Side-chain choices in a minibinder against a Myxococcia inorganic diphosphatase

The target is an inorganic diphosphatase from Myxococcia: MRDVGALPRSGWAGGDRVRAPRMSEETASVIIDVPRGGFVKRNDDGSIDFVSPFPSPFNYGHVPGTVADDGQALDAVVLGPRLPRGARATVIVRATIGFVDAGASDPKRICSDRPLDVRDRRRVEGFFRRYAVVKRLINRVRGEQGPTRYLGWL

The starting binder has 65 residues in three helices: LDFAFMLLSGEGDLEDKLAAARFLFERVIDALEDPGVSDEEFERRFLEAGEEAFRLYERRARARQ

Backbone model:
Amino acid sequence: MRDVGALPRSGWAGGDRVRAPRMSEETASVIIDVPRGGFVKRNDDGSIDFVSPFPSPFNYGHVPGTVADDGQALDAVVLGPRLPRGARATVIVRATIGFVDAGASDPKRICSDRPLDVRDRRRVEGFFRRYAVVKRLINRVRGEQGPTRYLGWL
Amino acid sequence: LDFAFMLLSGEGDLEDKLAAARFLFERVIDALEDPGVSDEEFERRFLEAGEEAFRLYERRARARQ
């Protein structure tokens, strides 16, 4: 189960305060689940899992081989040109956004070949702010408890 | 929320679901992109558009019979 409510990130050493350093650049290998512009999430066998009420404004996927405490792979967004479902992209992790879904921590890695500019940041912010609204409604229909919120850049 | 059940269900015709999803998106895209619209107002518009999208879906589904 992903940890909830652990924000801001605890990165300080005991004793004297240590300023959290900027993370060094890391890469992620992301498998695309929903191509940019896509409405449809598909299962591994190609059948339809569900239809989203919005097209994804960016490629949305997961990082294979990662396992959170709840057994799920980490989510990632890949900015830039549309990539087909199932494509593997090796891209730099430029930032992480905080997100809580039904009480569980669900941060998203924002990946791009280029540094994020103001437009990129505003698009990500705008989408996930509204995604939280929609996800709360979906969670209510599914009977899921707990807060669902966009928490901003981590 | 009949619209949410429609989208999340494995039942129903994909083209009818996509038509409804596109209809909904077109009705709320301006609010989605406008940071001045509160989350509460966006929710209200989304729910209203969702009801309309569900009725579009129903009309399409009936026409298939």

The site has two parts. Strands and loops of the target present a hydrophobic patch that includes Phe39, Ile48, Val51, Pro53, Phe54 and Pro55. Beside it, a helical stretch runs from the positively charged Arg129 and Arg130 through the nonpolar Val133, Val134, Leu137, Ile138 and Val141.

All structures and outcomes here are computed predictions, not measurements, and real binding may differ. Each design is compared with the parent sequence, meaning the best one so far, and its substitutions are carried forward only if it ranks higher.

1. Q: What does D39Y do in the binder's third helix? A: Predicted binding is greatly reduced. Asp39 forms salt bridges with the target's Arg129 and Arg130 and touches Val133. Tyrosine hydrogen-bonds to Arg129 but has no charge to pair with it. The binder's neighbouring loop also loses the backbone hydrogen bonds that Pro35 and Val37 make to this arginine pair, suggesting that the small acidic side chain suits the whole network.

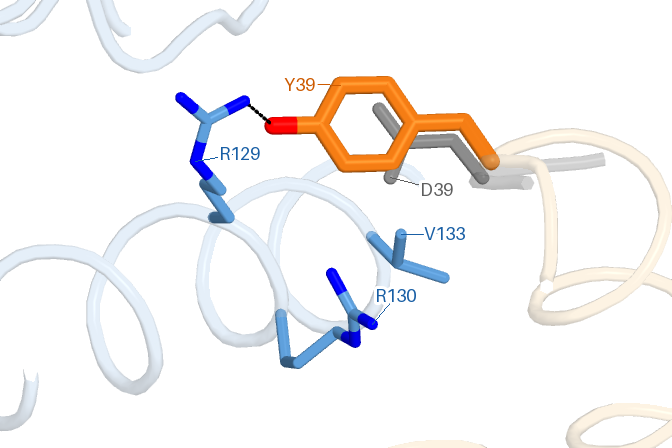
D39Y, with the old side chain in gray, the new one in orange and target residues Arg129, Arg130 and Val133 in blue. Throughout, dashed lines are the polar contacts of just the one model drawn; the text counts only contacts that most of the models share.

2. Q: How does L14F fare in the second helix? A: The design is predicted to bind more weakly. Leu14 rests against the target's Ile48, while phenylalanine also reaches Val40 and Val51. Touching more residues does not ensure a better fit, and the rigid ring may sit less comfortably here than leucine.

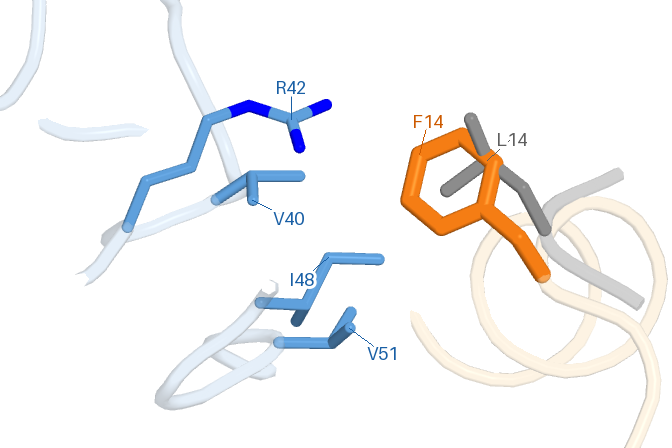
L14F beside target residues Val40, Arg42, Ile48 and Val51.

3. Q: What happens when L18W and F25Y are combined in the second helix? A: The pair is predicted to be strongly deleterious. Trp18 keeps leucine's contact with the target's Phe39 and adds Val40, while Tyr25 stays on the target's Phe54 and Pro55. Elsewhere, the target's Val51 loses its backbone hydrogen bond with binder Leu7 and its contact with binder Lys17, and binder Ala21 leaves Phe39. This design alone cannot assign the cost to either substitution.

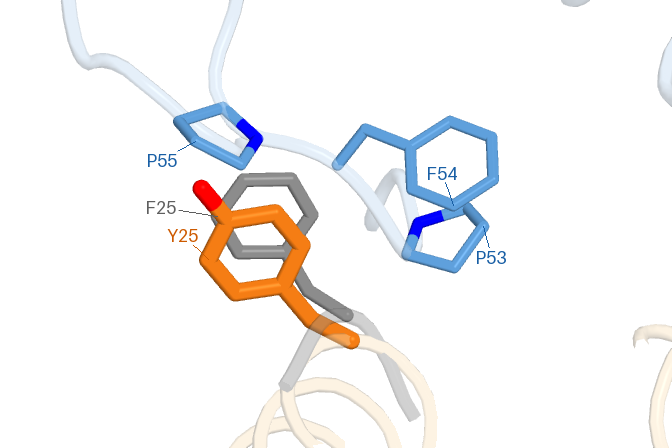
F25Y, from the paired substitution, with target residues Pro53, Phe54 and Pro55.

4. Q: What about F25Y alone? A: It is predicted to bind more tightly and becomes the parent sequence. Both rings lie against the target's Phe54 and Pro55, so the contacts do not explain the benefit of the added hydroxyl. The result does point to L18W as the damaging part of the previous design, perhaps through tryptophan's bulk.

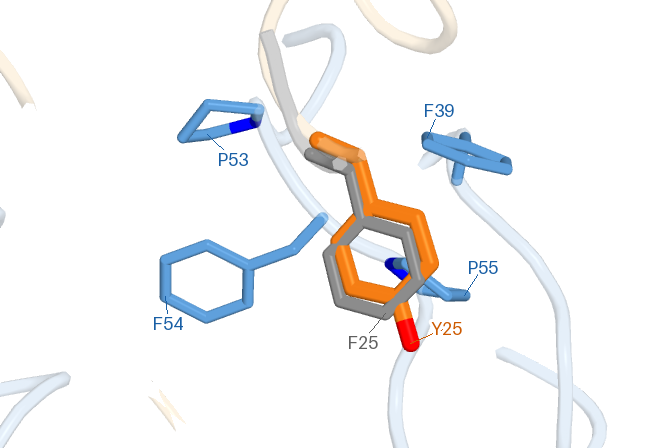
F25Y with target residues Phe39, Pro53, Phe54 and Pro55.

5. Q: How does L14Y compare with the new parent sequence? A: Predicted binding is reduced. Tyrosine retains leucine's contact with the target's Ile48 and adds Val51, and binder Tyr25 now touches target Phe39. Both aromatic replacements at position 14 rank lower, which suggests that this spot prefers a smaller, aliphatic side chain.

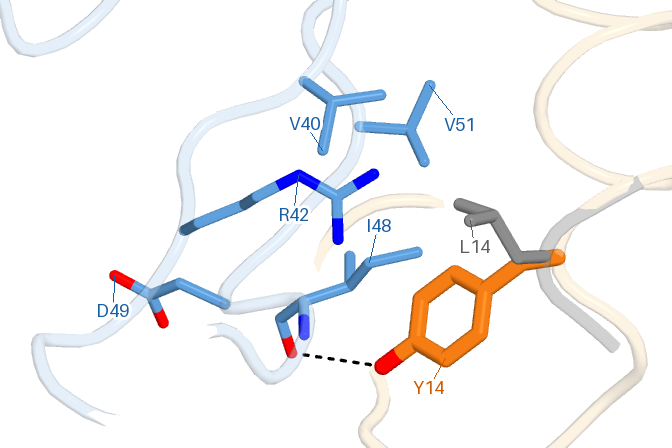
L14Y among target residues Val40, Arg42, Ile48, Asp49 and Val51.

6. Q: What is the effect of A4E in the first helix? A: It is predicted to be neutral and is not kept. Ala4 contacts the target's Val141, whereas glutamate only grazes Leu137, Ile138 and Val141. Binder Leu8 also loses touch with Val141. These nonpolar residues offer a carboxylate no partner, and it may be tolerated because it stays largely clear of them.

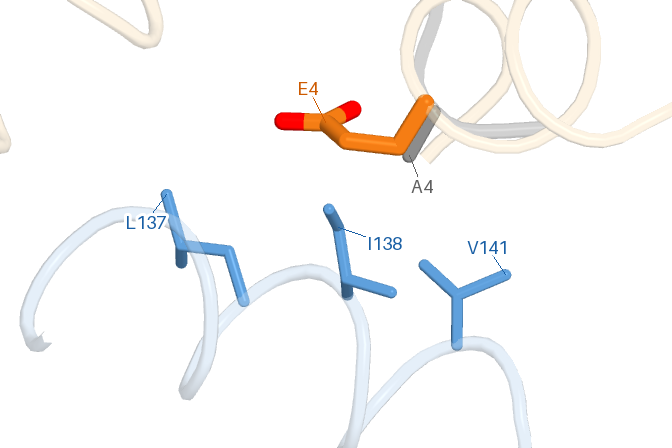
A4E near target residues Leu137, Ile138 and Val141.

7. Q: What follows from A21F in the second helix? A: The design is predicted to bind much more weakly. Ala21 sits against the target's Phe39, and phenylalanine extends to Val51, Ser52 and Pro53 as well. However, binder Leu7 loses both its backbone hydrogen bond and its packing with Val51, and binder Phe5 leaves target Val141. The ring probably crowds the first helix out of position.

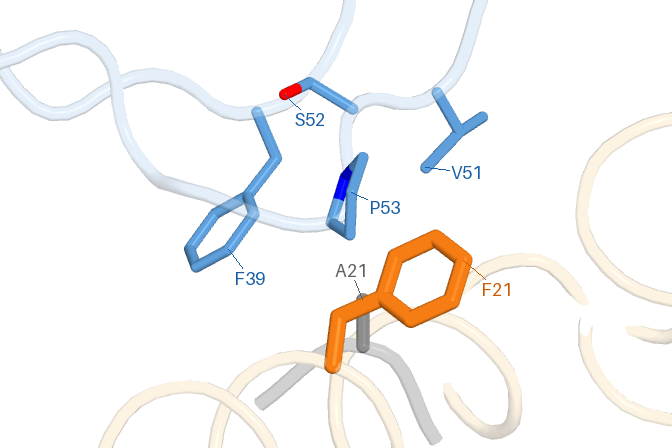
A21F with target residues Phe39, Val51, Ser52 and Pro53.

8. Q: How do L8F and L18A fare together? A: Predicted binding is sharply reduced. In the first helix, Leu8 touches the target's Phe50, Ile138, Val141 and Arg142. Phenylalanine instead meets Pro53 and Ile138, with a backbone hydrogen bond to Arg142. In the second helix, Ala18 gives up leucine's contact with target Phe39 and only skims Val51. Binder Arg22 also leaves Phe39, and binder Phe42 leaves target Val134. Either substitution, or both, could be responsible.

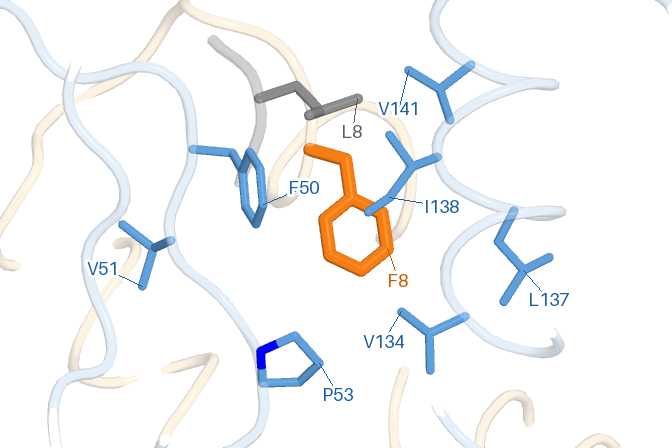
L8F amid target residues including Phe50, Pro53, Ile138 and Val141.

9. Q: What does Y25V do? A: It is predicted to be strongly deleterious. Valine still touches the target's Phe54 and Pro55 and adds Phe39, while binder Leu8 loses target Val141. The substitution removes both the ring and the hydroxyl, but the contacts alone do not account for so large a drop.

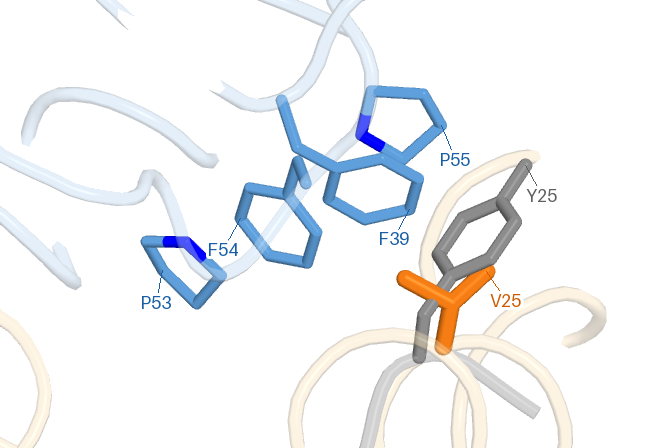
Y25V beside target residues Phe39, Pro53, Phe54 and Pro55.

10. Q: What comes of L32Y at the end of the second helix? A: Predicted binding is essentially unchanged, so leucine stays. Tyrosine preserves the contacts with the target's Phe54 and Arg130, and its backbone hydrogen-bonds to Arg130. Binder Ala4 and Phe42 lose target Val141 and Val134, respectively, which may offset any local gain.

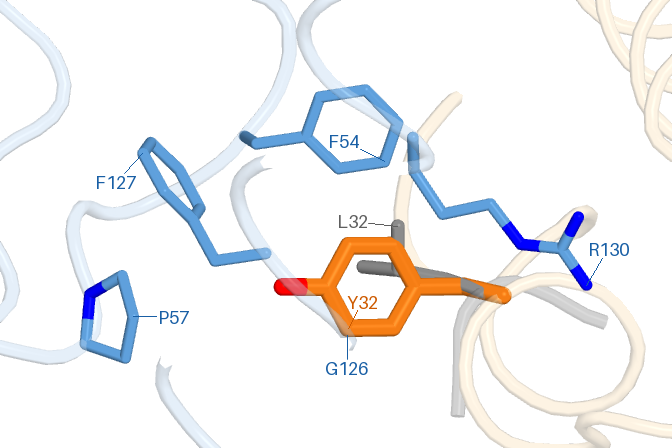
L32Y with target residues Phe54, Pro57, Gly126, Phe127 and Arg130.

11. Q: How does L24F in the second helix compare? A: This substitution is predicted to be neutral and is set aside. Leucine and phenylalanine both offer a nonpolar surface to the target's Pro53. Binder Phe3 gains a contact with that proline as binder Ala4 loses target Val141, with no evident net benefit.

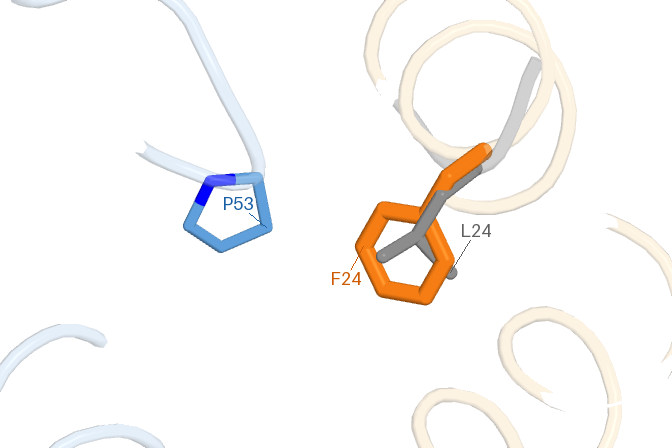
L24F next to target residue Pro53.

12. Q: What does L1M do at the binder's N-terminus? A: Predicted binding stays about the same, and the parent sequence is retained. Leu1 touches the target's Val141, whereas methionine lies against Leu137, and binder Phe3 picks up target Pro53. This looks like an even exchange of hydrophobic contacts.

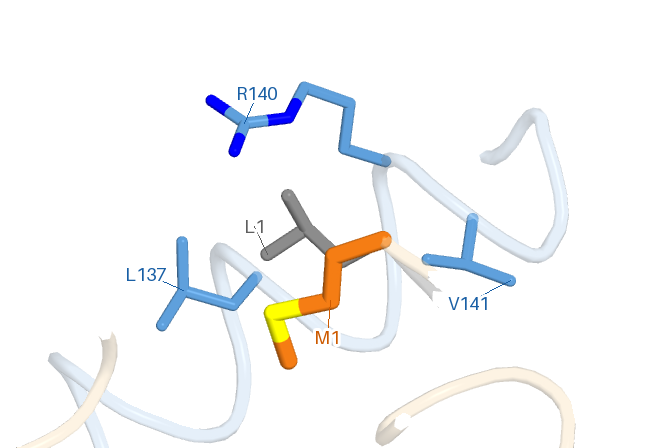
L1M near target residues Leu137, Arg140 and Val141.

13. Q: What happens when K17Q and D39N replace charges with amides? A: The design is predicted to bind more weakly. Gln17 touches the target's Val51 as lysine does. Asn39 trades aspartate's salt bridges for hydrogen bonds to target Arg130 and the backbone of Arg129. Binder Glu43 gains a salt bridge with target Arg136, but binder Pro35 loses its hydrogen bond to Arg129 and binder Phe42 leaves target Val134. The missing charge at position 39 is a plausible cause, consistent with D39Y, though K17Q may contribute.

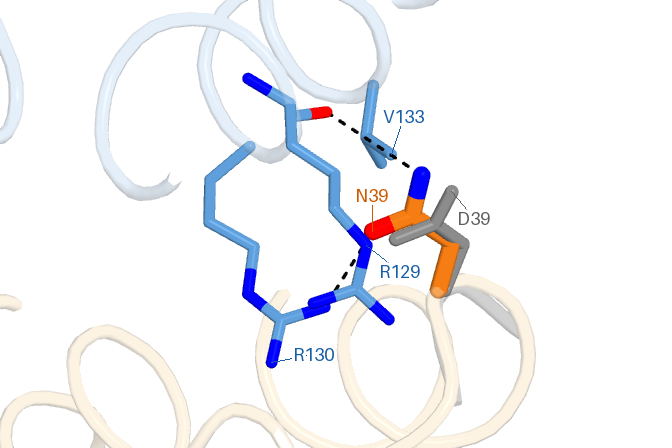
D39N with target residues Arg129, Arg130 and Val133.

14. Q: What is the effect of F42Q in the third helix? A: Predicted binding is greatly reduced. Phe42 nestles against the target's Arg130, Val133 and Val134, while glutamine finds no lasting contact. Binder Ala31, Asp34 and Pro35 lose their backbone hydrogen bonds to the arginine pair, although binder Ile29 now touches Arg130 and Glu33 forms a salt bridge with it. The ring appears to be a hydrophobic anchor that also positions the nearby loop.

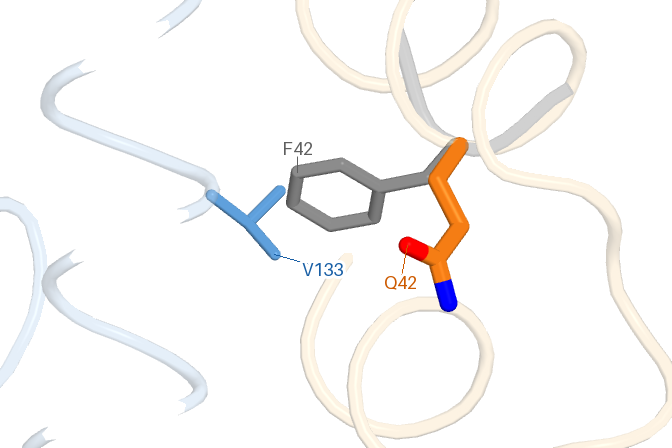
F42Q near target residue Val133, with the old binder laid onto the new pose.

15. Q: How does K17G fare alongside Y25F? A: Together they are predicted to be strongly deleterious. Lys17 leans on the target's Val51, which glycine scarcely reaches. Phe25 keeps the contacts with target Phe54 and Pro55, and binder Phe42 loses target Val134. Y25F undoes the earlier gain, and glycine probably adds to the cost by removing a side chain and making the helix less stable.

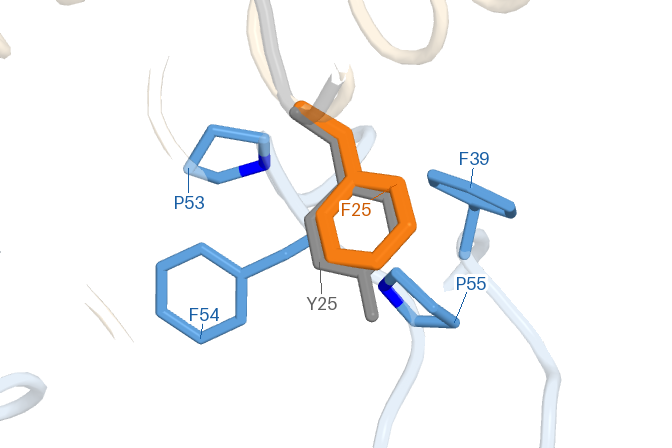
Y25F with target residues Phe39, Pro53, Phe54 and Pro55.

16. Q: What does F5R do in the first helix? A: It is predicted to be beneficial and joins F25Y in the parent sequence. Both side chains touch the target's Val141, so the contacts give no clear reason. Arginine may supply enough nonpolar surface through its carbon chain while its charged tip faces water.

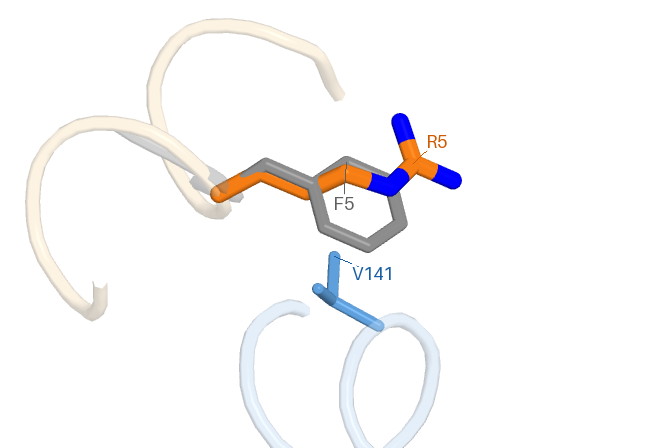
F5R beside target residue Val141.

17. Q: How does Y25T compare with this parent sequence? A: Predicted binding is roughly unchanged, and tyrosine stays. Threonine gives up the target's Phe54, keeps Pro55 and hydrogen-bonds to the backbone of Pro53. That bond may make up for the missing ring. Valine is similar in size but has no hydroxyl, which could explain its poorer result, although it is compared with an earlier parent sequence.

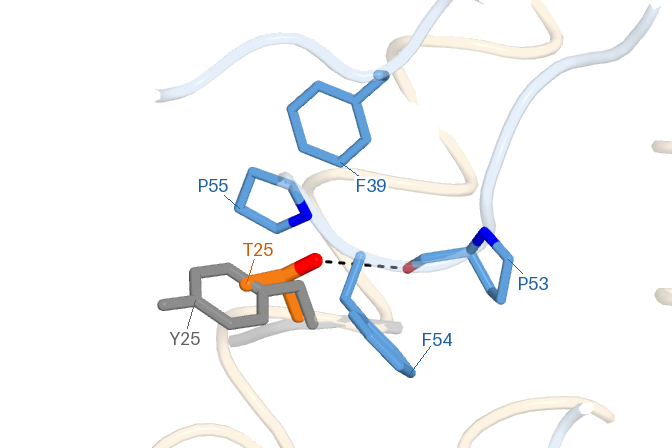
Y25T among target residues Phe39, Pro53, Phe54 and Pro55.

18. Q: What happens when A4L is combined with L24H? A: Predicted binding is improved, and both are kept. In the parent sequence Ala4 only brushes the target's Val141, whereas leucine reaches Pro53, Leu137 and Ile138, spanning both parts of the site. His24 replaces a nonpolar contact with Pro53 by a hydrogen bond to its backbone, and binder Tyr25 gains target Phe39. Both changes make chemical sense, but neither is tested alone.

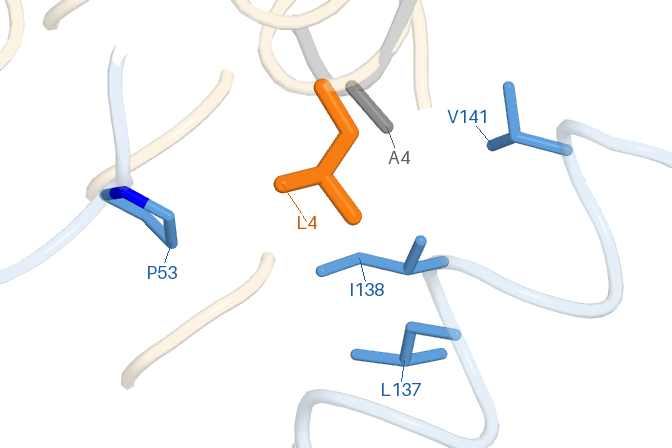
A4L with target residues Pro53, Leu137, Ile138 and Val141.

The best design overall carries A4L, F5R, L24H and F25Y: LDFLRMLLSGEGDLEDKLAAARFHYERVIDALEDPGVSDEEFERRFLEAGEEAFRLYERRARARQ

It is predicted to bind much more tightly than the starting binder, and its interface is modelled with confidence.

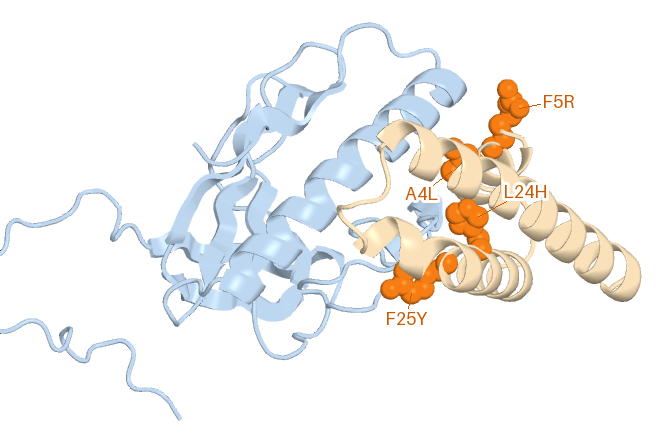
The final complex, with the target in pale blue, the binder in pale orange and the side chains that differ from the start as orange spheres.

At the target's Arg129 and Arg130, the predictions favor a negative charge next to a hydrophobic anchor. The binder's Asp39 supplies the salt bridges, Phe42 lies against the target helix, and the backbone between Ala31 and Val37 adds hydrogen bonds. Binder Phe46 and Leu47 extend the nonpolar face, though no design varies them.

Across the hydrophobic patch, the predictions favor side chains of modest size at binder positions 14, 18 and 21: leucine, leucine and alanine. They also favor keeping the backbone hydrogen bond between binder Leu7 and target Val51, with binder Lys17 alongside. Position 25 does best with tyrosine or threonine, both bearing a hydroxyl. Arginine is preferred to phenylalanine at position 5, and the binder's Leu4 and His24 are favored as a pair around target Pro53. Positions 1 and 32 tolerate the replacements tried.

The predictions argue against aromatic rings at binder positions 14, 18 and 21, valine at 25, loss of the charge at 39, glutamine at 42 and probably glycine at 17. A larger side chain that touches more of this target can still rank lower, especially when contacts elsewhere come apart.